A protein surface built from helices poses a problem of mixed chemistry: a binder must cover its nonpolar side chains while accommodating the charged ones beside them. Here the surface belongs to a transcriptional regulator, and the binder is a 64-residue miniprotein.

Target sequence: MAHVHKNRKQLLTRVRRIAGQVAALEQALDRPEGEAGDCADVLVQVAAVRGAAHSLLMELLHEHLQEHVVGAEDPQQRAAEAEVLVELLRRYGK

Starting binder: MPPEPISLKDAENLLTLWKEAIDVMDTGAPPDKVIAGIDKVSAETSNPIAKKFLQAFKEVLEAA

In silico complex, binder last:
């Protein structure tokens, strides 16, 4: 991962937003018993956390593709790095 | 046997389509043009790893 890549601050902002979403979810689950009917609200919040994390993963894999596949000078090395990314994408991309 | 080499052109095509796929997923736009681009690049390359990569992209977009 490139240490001075221009996207580092954007990635940290996304991570901090996810952290806030998780904190809000914790508060929602910590509500007193008997409070009416925000099960749908919790489900929406969990879905939002999942979506934000998935988007972050796709951006990180995109940066990895750029640095390690496009940036590799040797076509054989490009193939090896691309094969690693195929496995990560198939395992984690859905 | 070692994997078939990937050209810079094929690598850059993968990068471009990946960025387009991310933009579709982030905005909720229809994926139709990106899927068509994936199919076109997949048909044009002879590299089996690039084909696998493009298939994995397509599966991610279709699951979204």
């Amino acid at each position: 991962m490139a240490h001075v890549h221009k996207n580092r601050k954007q990635l940290l902002t996304r991570v901090r937003r996810i952290a806030g979403q998780v904190a809000a979810l914790e508060q929602a689950l910590d509500r007193p018993e008997g409070e009416a009917g925000d099960c749908a609200d919790v489900l929406v919040q969990v879905a939002a956390v999942r979506g934000a994390a998935h988007s972050l993963l796709m951006e990180l894999l995109h940066e990895h593709l750029q640095e390690h596949v496009v940036g590799a000078e040797d076509p054989q090395q490009r193939a090896a790095e691309a094969e690693v990314l195929v496995e990560l994408l198939r395992r984690y991309g859905k | 046997m070692p994997p078939e080499p990937i050209s810079l052109k094929d690598a850059e095509n993968l990068l471009t389509l990946w960025k387009e796929a991310i933009d579709v997923m982030d905005t909720g736009a229809p994926p139709d043009k990106v899927i068509a681009g994936i199919d076109k690049v997949s048909a044009e390359t002879s590299n089996p790893i690039a084909k696998k990569f493009l298939q994995a992209f397509k599966e991610v977009l279709e699951a979204a």

All structures are models, and all binding effects are computed from them rather than measured. Each step makes one or more changes to the parent, the best binder so far, and only an improved variant replaces it.

The first step is I49T, under which predicted binding is far better. Ile49, on the binder's third helix, lies against target Ala79, Ala82 and Glu83. Threonine gives up Ala79 but hydrogen-bonds to Glu83, which also gains a salt bridge to binder Lys52. A smaller side chain may fit this partly charged patch more easily. The change is kept.

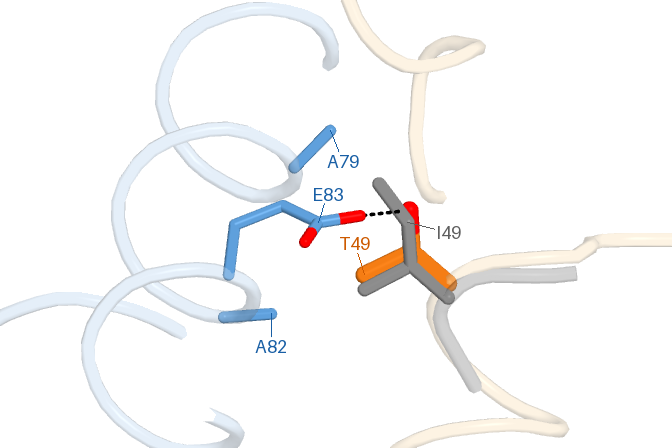
I49T beside target Ala79, Ala82 and Glu83, with the old side chain gray, the new one orange and target residues blue. Dashes in these pictures mark polar contacts in a single prediction; only those that persist from model to model count as bonds in the text.

With P5H/I6M/W18L in place, predicted binding falls sharply. In the parent, loop residues Pro5 and Ile6 cover target Pro75, Arg78 and Ala79, while Trp18 on the first helix meets target Leu61, His62, Leu65 and Leu89. The variant cannot be placed reliably, and the loss cannot be assigned to any one change.

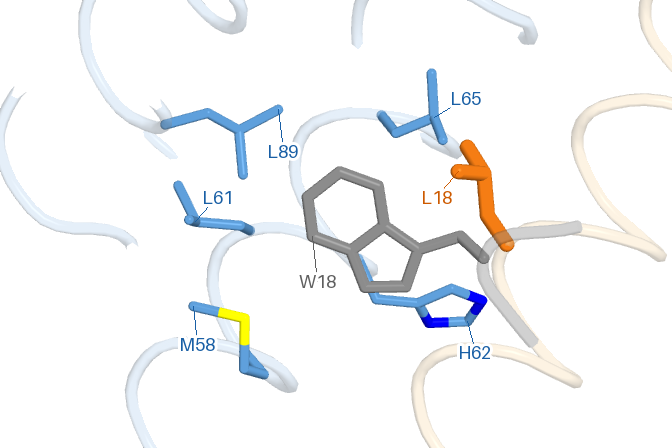
W18L laid onto the parent's pose, near target Leu61, His62, Leu65 and Leu89.

The binder carrying I6M/L15G is predicted to outperform the parent. Met6 preserves the backbone hydrogen bonds to target Pro75 and Arg78 and extends its packing to Ala82. Gly15 surrenders leucine's contacts with target His62, Leu65, Gln66 and Val70, but its backbone hydrogen-bonds to His62. Either methionine's reach or glycine's small size could be responsible, and both are carried forward.

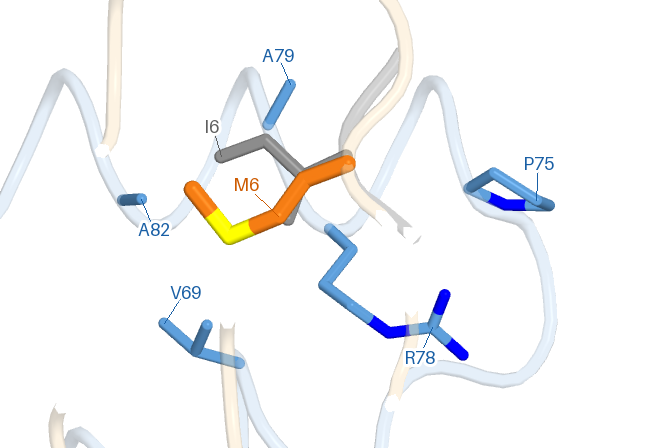
I6M with target Pro75, Arg78, Ala79 and Ala82.

Under L8Q/T49V/F57L, computed binding is essentially unaffected. Gln8 hydrogen-bonds to target Arg78 and the Val70 backbone, where leucine only packed, and Leu57 retains contact with target Leu89. Val49 loses the hydrogen bond to target Glu83 and regains Ala79. Unless the changes offset one another, size may matter more than hydrogen bonding at binder position 49.

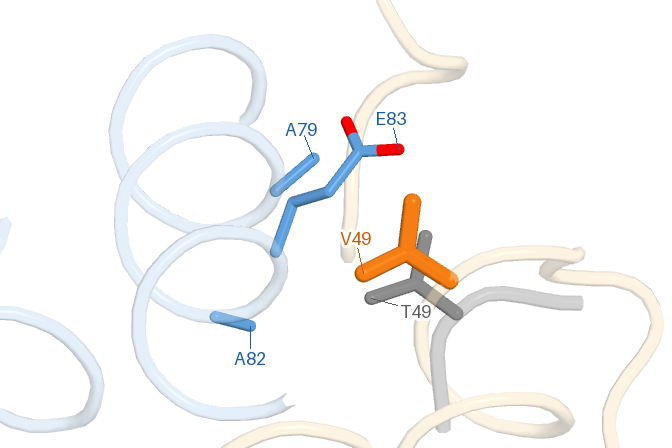
T49V with target Ala79, Ala82 and Glu83.

With W18L/E59N in place, predicted binding stays about level. Leu18 keeps target Leu61 and His62 but loses Leu65, Leu89 and tryptophan's hydrogen bond to the Met58 backbone. Replacing binder Glu59 removes a salt bridge to target Lys94. Neither polar link appears essential.

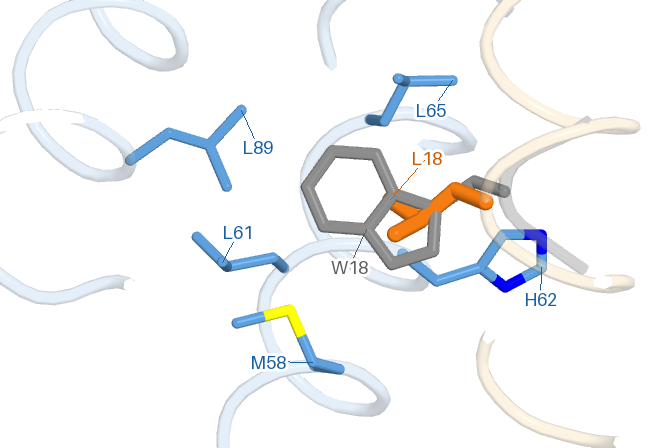
W18L with target Met58, Leu61, His62, Leu65 and Leu89.

The M6E/W18L variant is expected to underperform the parent by a wide margin. No dependable bound arrangement emerges. Since Leu18 is tolerated in the preceding step, suspicion falls on Glu6, which would bring a charge to where methionine covers target Ala79 and Ala82.

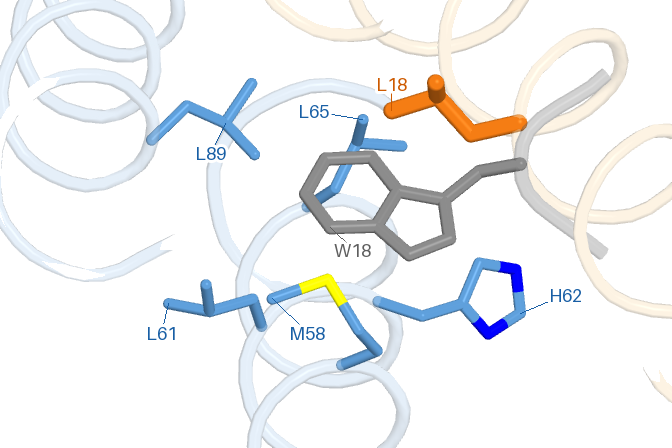
W18L superimposed on the parent's pose, beside target Leu61, His62 and Leu89.

Under I22M, modelled binding is little altered. Binder Ile22 touches target Met58, Glu59 and His62, whereas methionine keeps only Met58. That target residue also gains a contact with binder Trp18 and loses one with binder Met25, suggesting that packing here can rearrange at little cost.

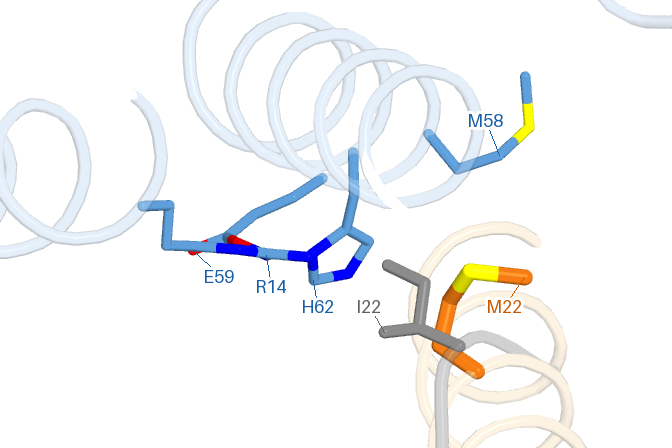
I22M with target Met58, Glu59 and His62.

With W18K in place, predicted binding drops steeply, and the model finds no trustworthy placement. Tryptophan sits among target Leu61, Leu65 and Leu89. Lysine there would probably have to shed water from its charged tip with little compensation.

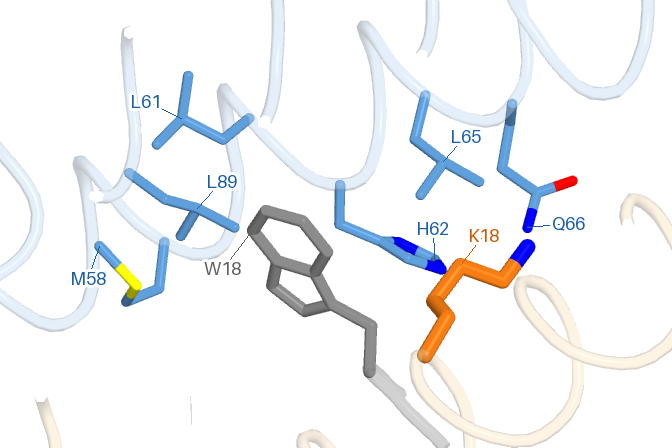
W18K laid onto the parent's pose, among target Leu61, His62, Leu65 and Leu89.

The binder carrying P3G/L8I is predicted to underperform the parent. Ile8 meets target Val70 and Arg78 just as leucine does. Gly3, however, loses proline's backbone hydrogen bond to target Gln76 and most of its packing against Ala79 and Glu83. A more flexible, less engaged loop is the likelier cause, although the changes are not tested separately.

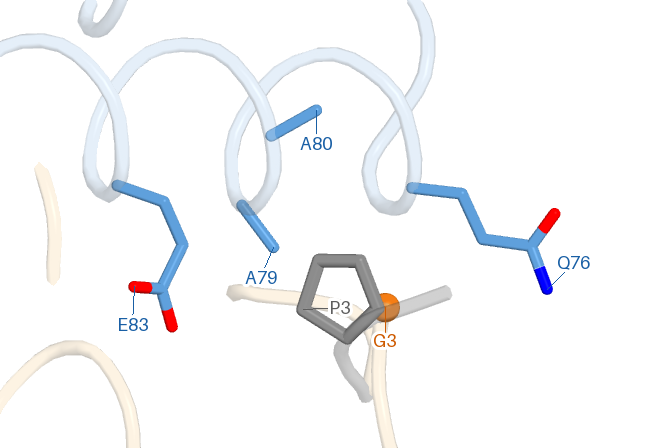
P3G with target Gln76, Ala79 and Glu83.

Under L14F/W18Q, computed binding is far worse. Phe14 rests on target Leu65, which leucine only grazes. Gln18 hydrogen-bonds to target His62 but abandons the target's leucine cluster, and binder Gly15 loses its own bond to that histidine. A polar group seems a poor substitute for nonpolar cover here, though Phe14 may share the blame.

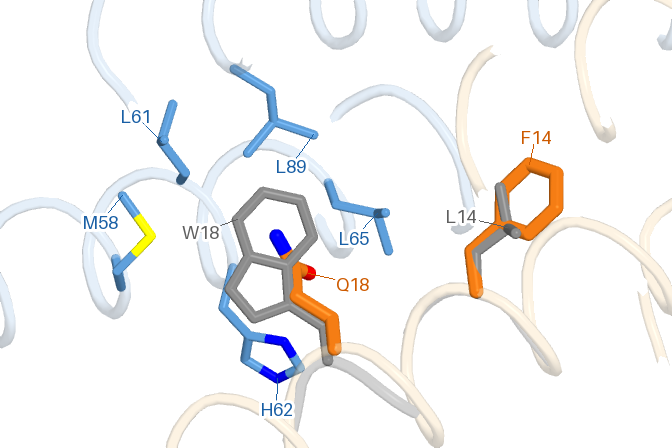
L14F/W18Q with target Leu61, His62, Leu65 and Leu89.

With W18F/M25L/F57L in place, predicted binding rises. Phe18 trades tryptophan's hydrogen bond to target Met58 for packing against it, and keeps Leu61, His62 and Leu89. Binder Leu25 and Leu57 only brush target Met58 and Leu89, respectively, where their predecessors made fuller contact. More compact nonpolar side chains may let the helices settle better, but the contacts single out no cause. All three changes enter the parent.

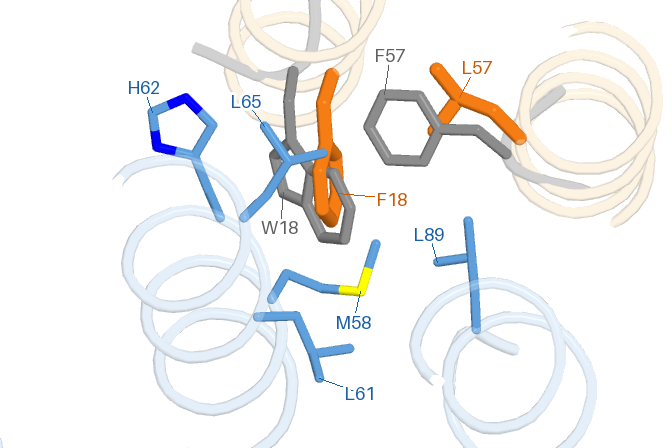
W18F and F57L with target Met58, Leu61, His62 and Leu89.

The E4D variant is expected to roughly match the parent. Both acids make only glancing contact with target Ala79, so shortening this loop side chain leaves charge and packing much as they were.

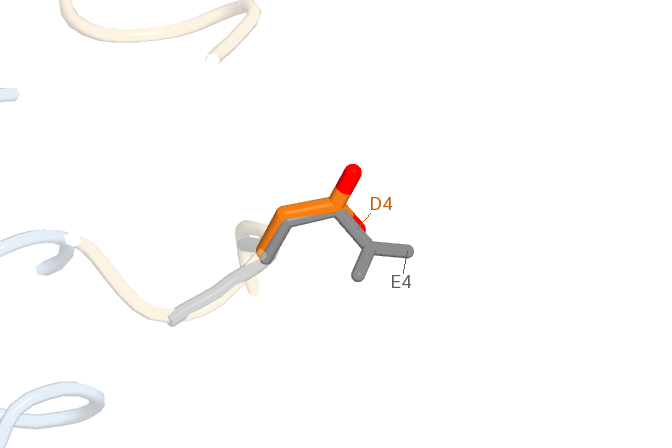
E4D, with no target residue near enough to be drawn.

Under E12K/I22K, predicted binding is about the same. Lys12 makes fuller contact with target Val70 than glutamate does. Lys22 leaves target His62, keeps Met58 and forms a salt bridge with target Glu59. These gains may be offset, since binder Gly15 also loses its hydrogen bond.

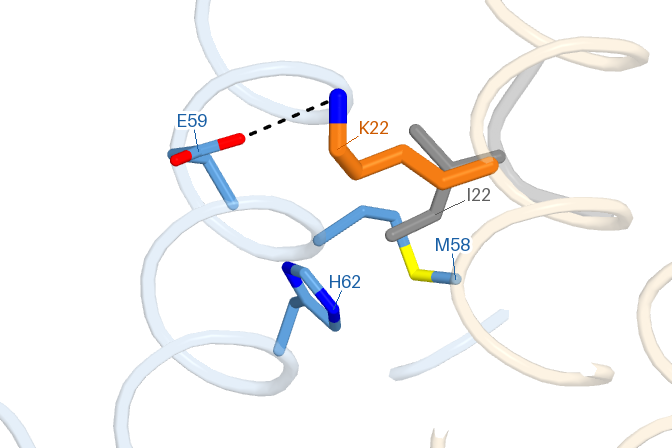
I22K with target Met58, Glu59 and His62.

With E20M/I22M/G37K in place, modelled binding holds roughly steady. Binder positions 20 and 37 have no lasting contact with the target before or after. Met22 retains target Met58 and His62 and adds Glu59, again suggesting a permissive position.

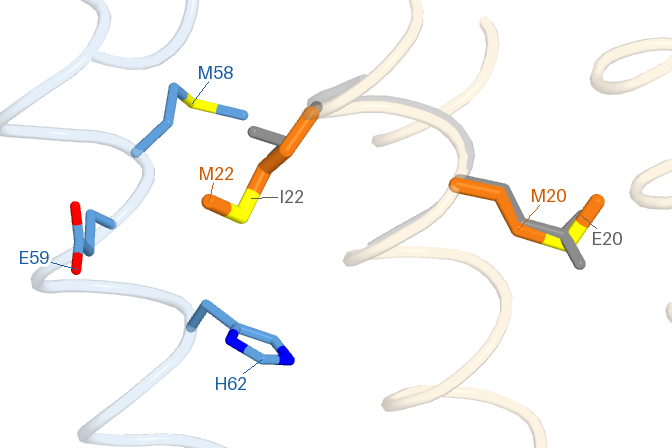
I22M and E20M with target Met58, Glu59 and His62.

The binder carrying K19L/L57K is predicted to fall far short of the parent. The contacts explain little: binder residue 19 still meets target His62, residue 57 still skims target Leu89, and only binder Leu8's contact with target Val70 disappears. One possibility is that a charge at binder position 57 disturbs the surrounding nonpolar packing.

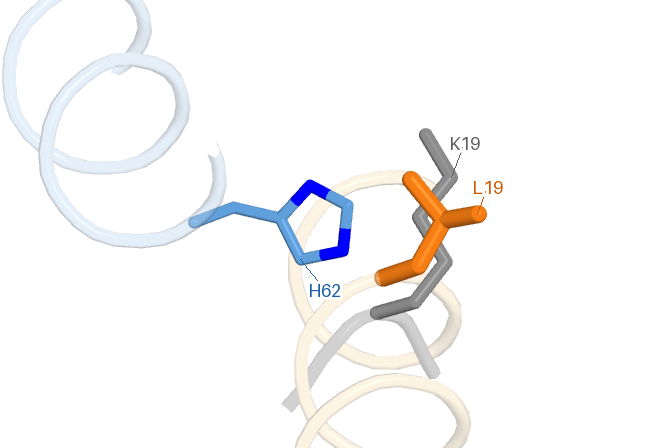
K19L beside target His62.

Under M6W, computed binding is much worse. Tryptophan keeps methionine's packing partners and adds target Val69, but the backbone hydrogen bond to target Pro75 is lost, as is binder Lys52's contact with target Val86. The bulky ring probably displaces the loop, so an added contact need not mean a better fit.

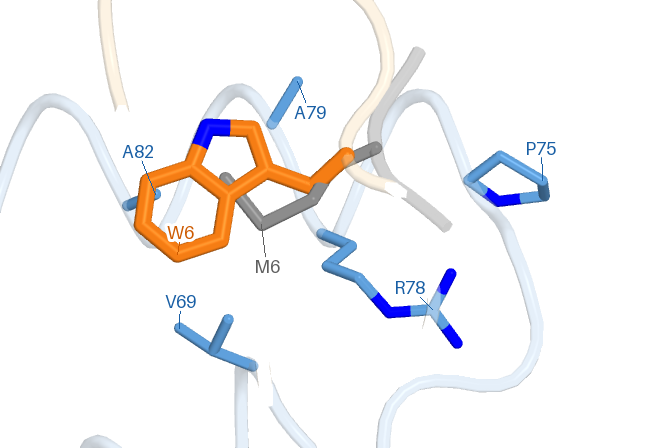
M6W with target Val69, Pro75, Arg78, Ala79 and Ala82.

With F18L in place, predicted binding stays about level. Leucine retains target His62 while losing Met58, Leu61 and Leu89. Nonpolar character therefore seems more important at binder position 18 than an aromatic ring.

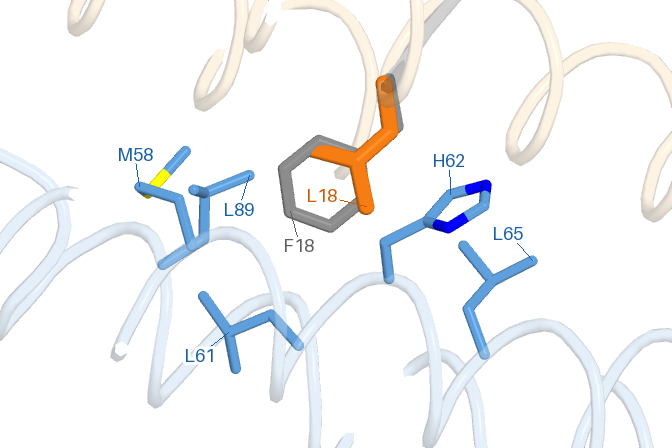
F18L with target Met58, Leu61, His62 and Leu89.

The M6R/D26K variant is expected to trail the parent badly, and its bound position is uncertain. Arg6 would replace methionine's nonpolar packing with a positive charge beside target Arg78, while Lys26 removes the aspartate that hydrogen-bonds to target Ser55. Either could contribute.

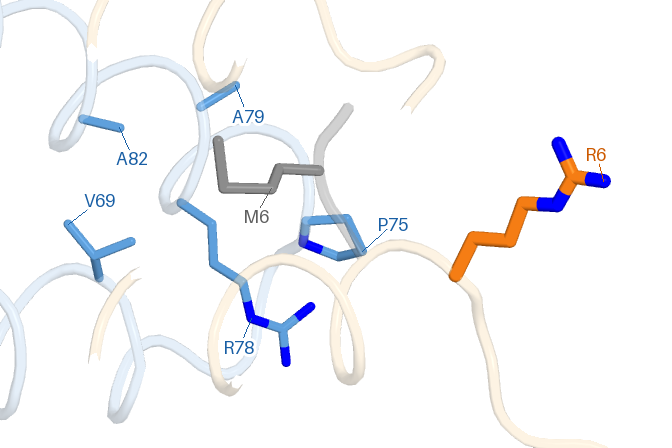
M6R laid onto the parent's pose, near target Pro75, Arg78, Ala79 and Ala82.

The best design overall carries I6M/L15G/W18F/M25L/I49T/F57L. It is predicted to bind far better than the starting binder, through a confidently modelled interface.

Its sequence: MPPEPMSLKDAENLGTLFKEAIDVLDTGAPPDKVIAGIDKVSAETSNPTAKKFLQALKEVLEAA

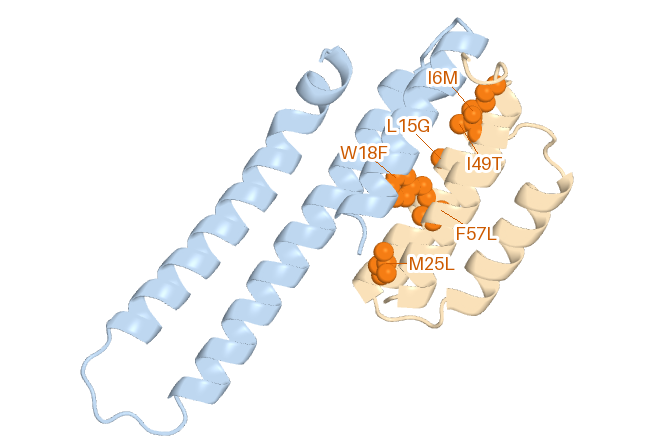
The final complex, with the target pale blue, the binder pale orange and side chains that differ from the start as orange spheres.

For this target, the predictions favor a binder that lays two helices over the nonpolar surface and holds a loop against target Pro75 through Ala82. In that loop, they favor proline at position 3 and a moderately sized nonpolar residue such as methionine at 6, with its backbone hydrogen bonds intact. Binder Pro5 is prudent to retain, since the changes accompanying P5H are each tolerated elsewhere.

On the helices, binder position 18 calls for phenylalanine, tryptophan or leucine facing target His62 and the neighboring leucines, and binder Phe53 covers target Leu65, Leu85, Val86 and Leu89. Glycine is accommodated at binder position 15, and a small side chain such as threonine suits position 49, opposite target Ala82 and Glu83. Binder positions 4, 12, 20, 22 and 37 tolerate the replacements tried. The predictions argue most directly against lysine at 18 and tryptophan at 6. Combined changes also caution against glutamine at 18, either charge at 6, and the pairing of Leu19 with Lys57.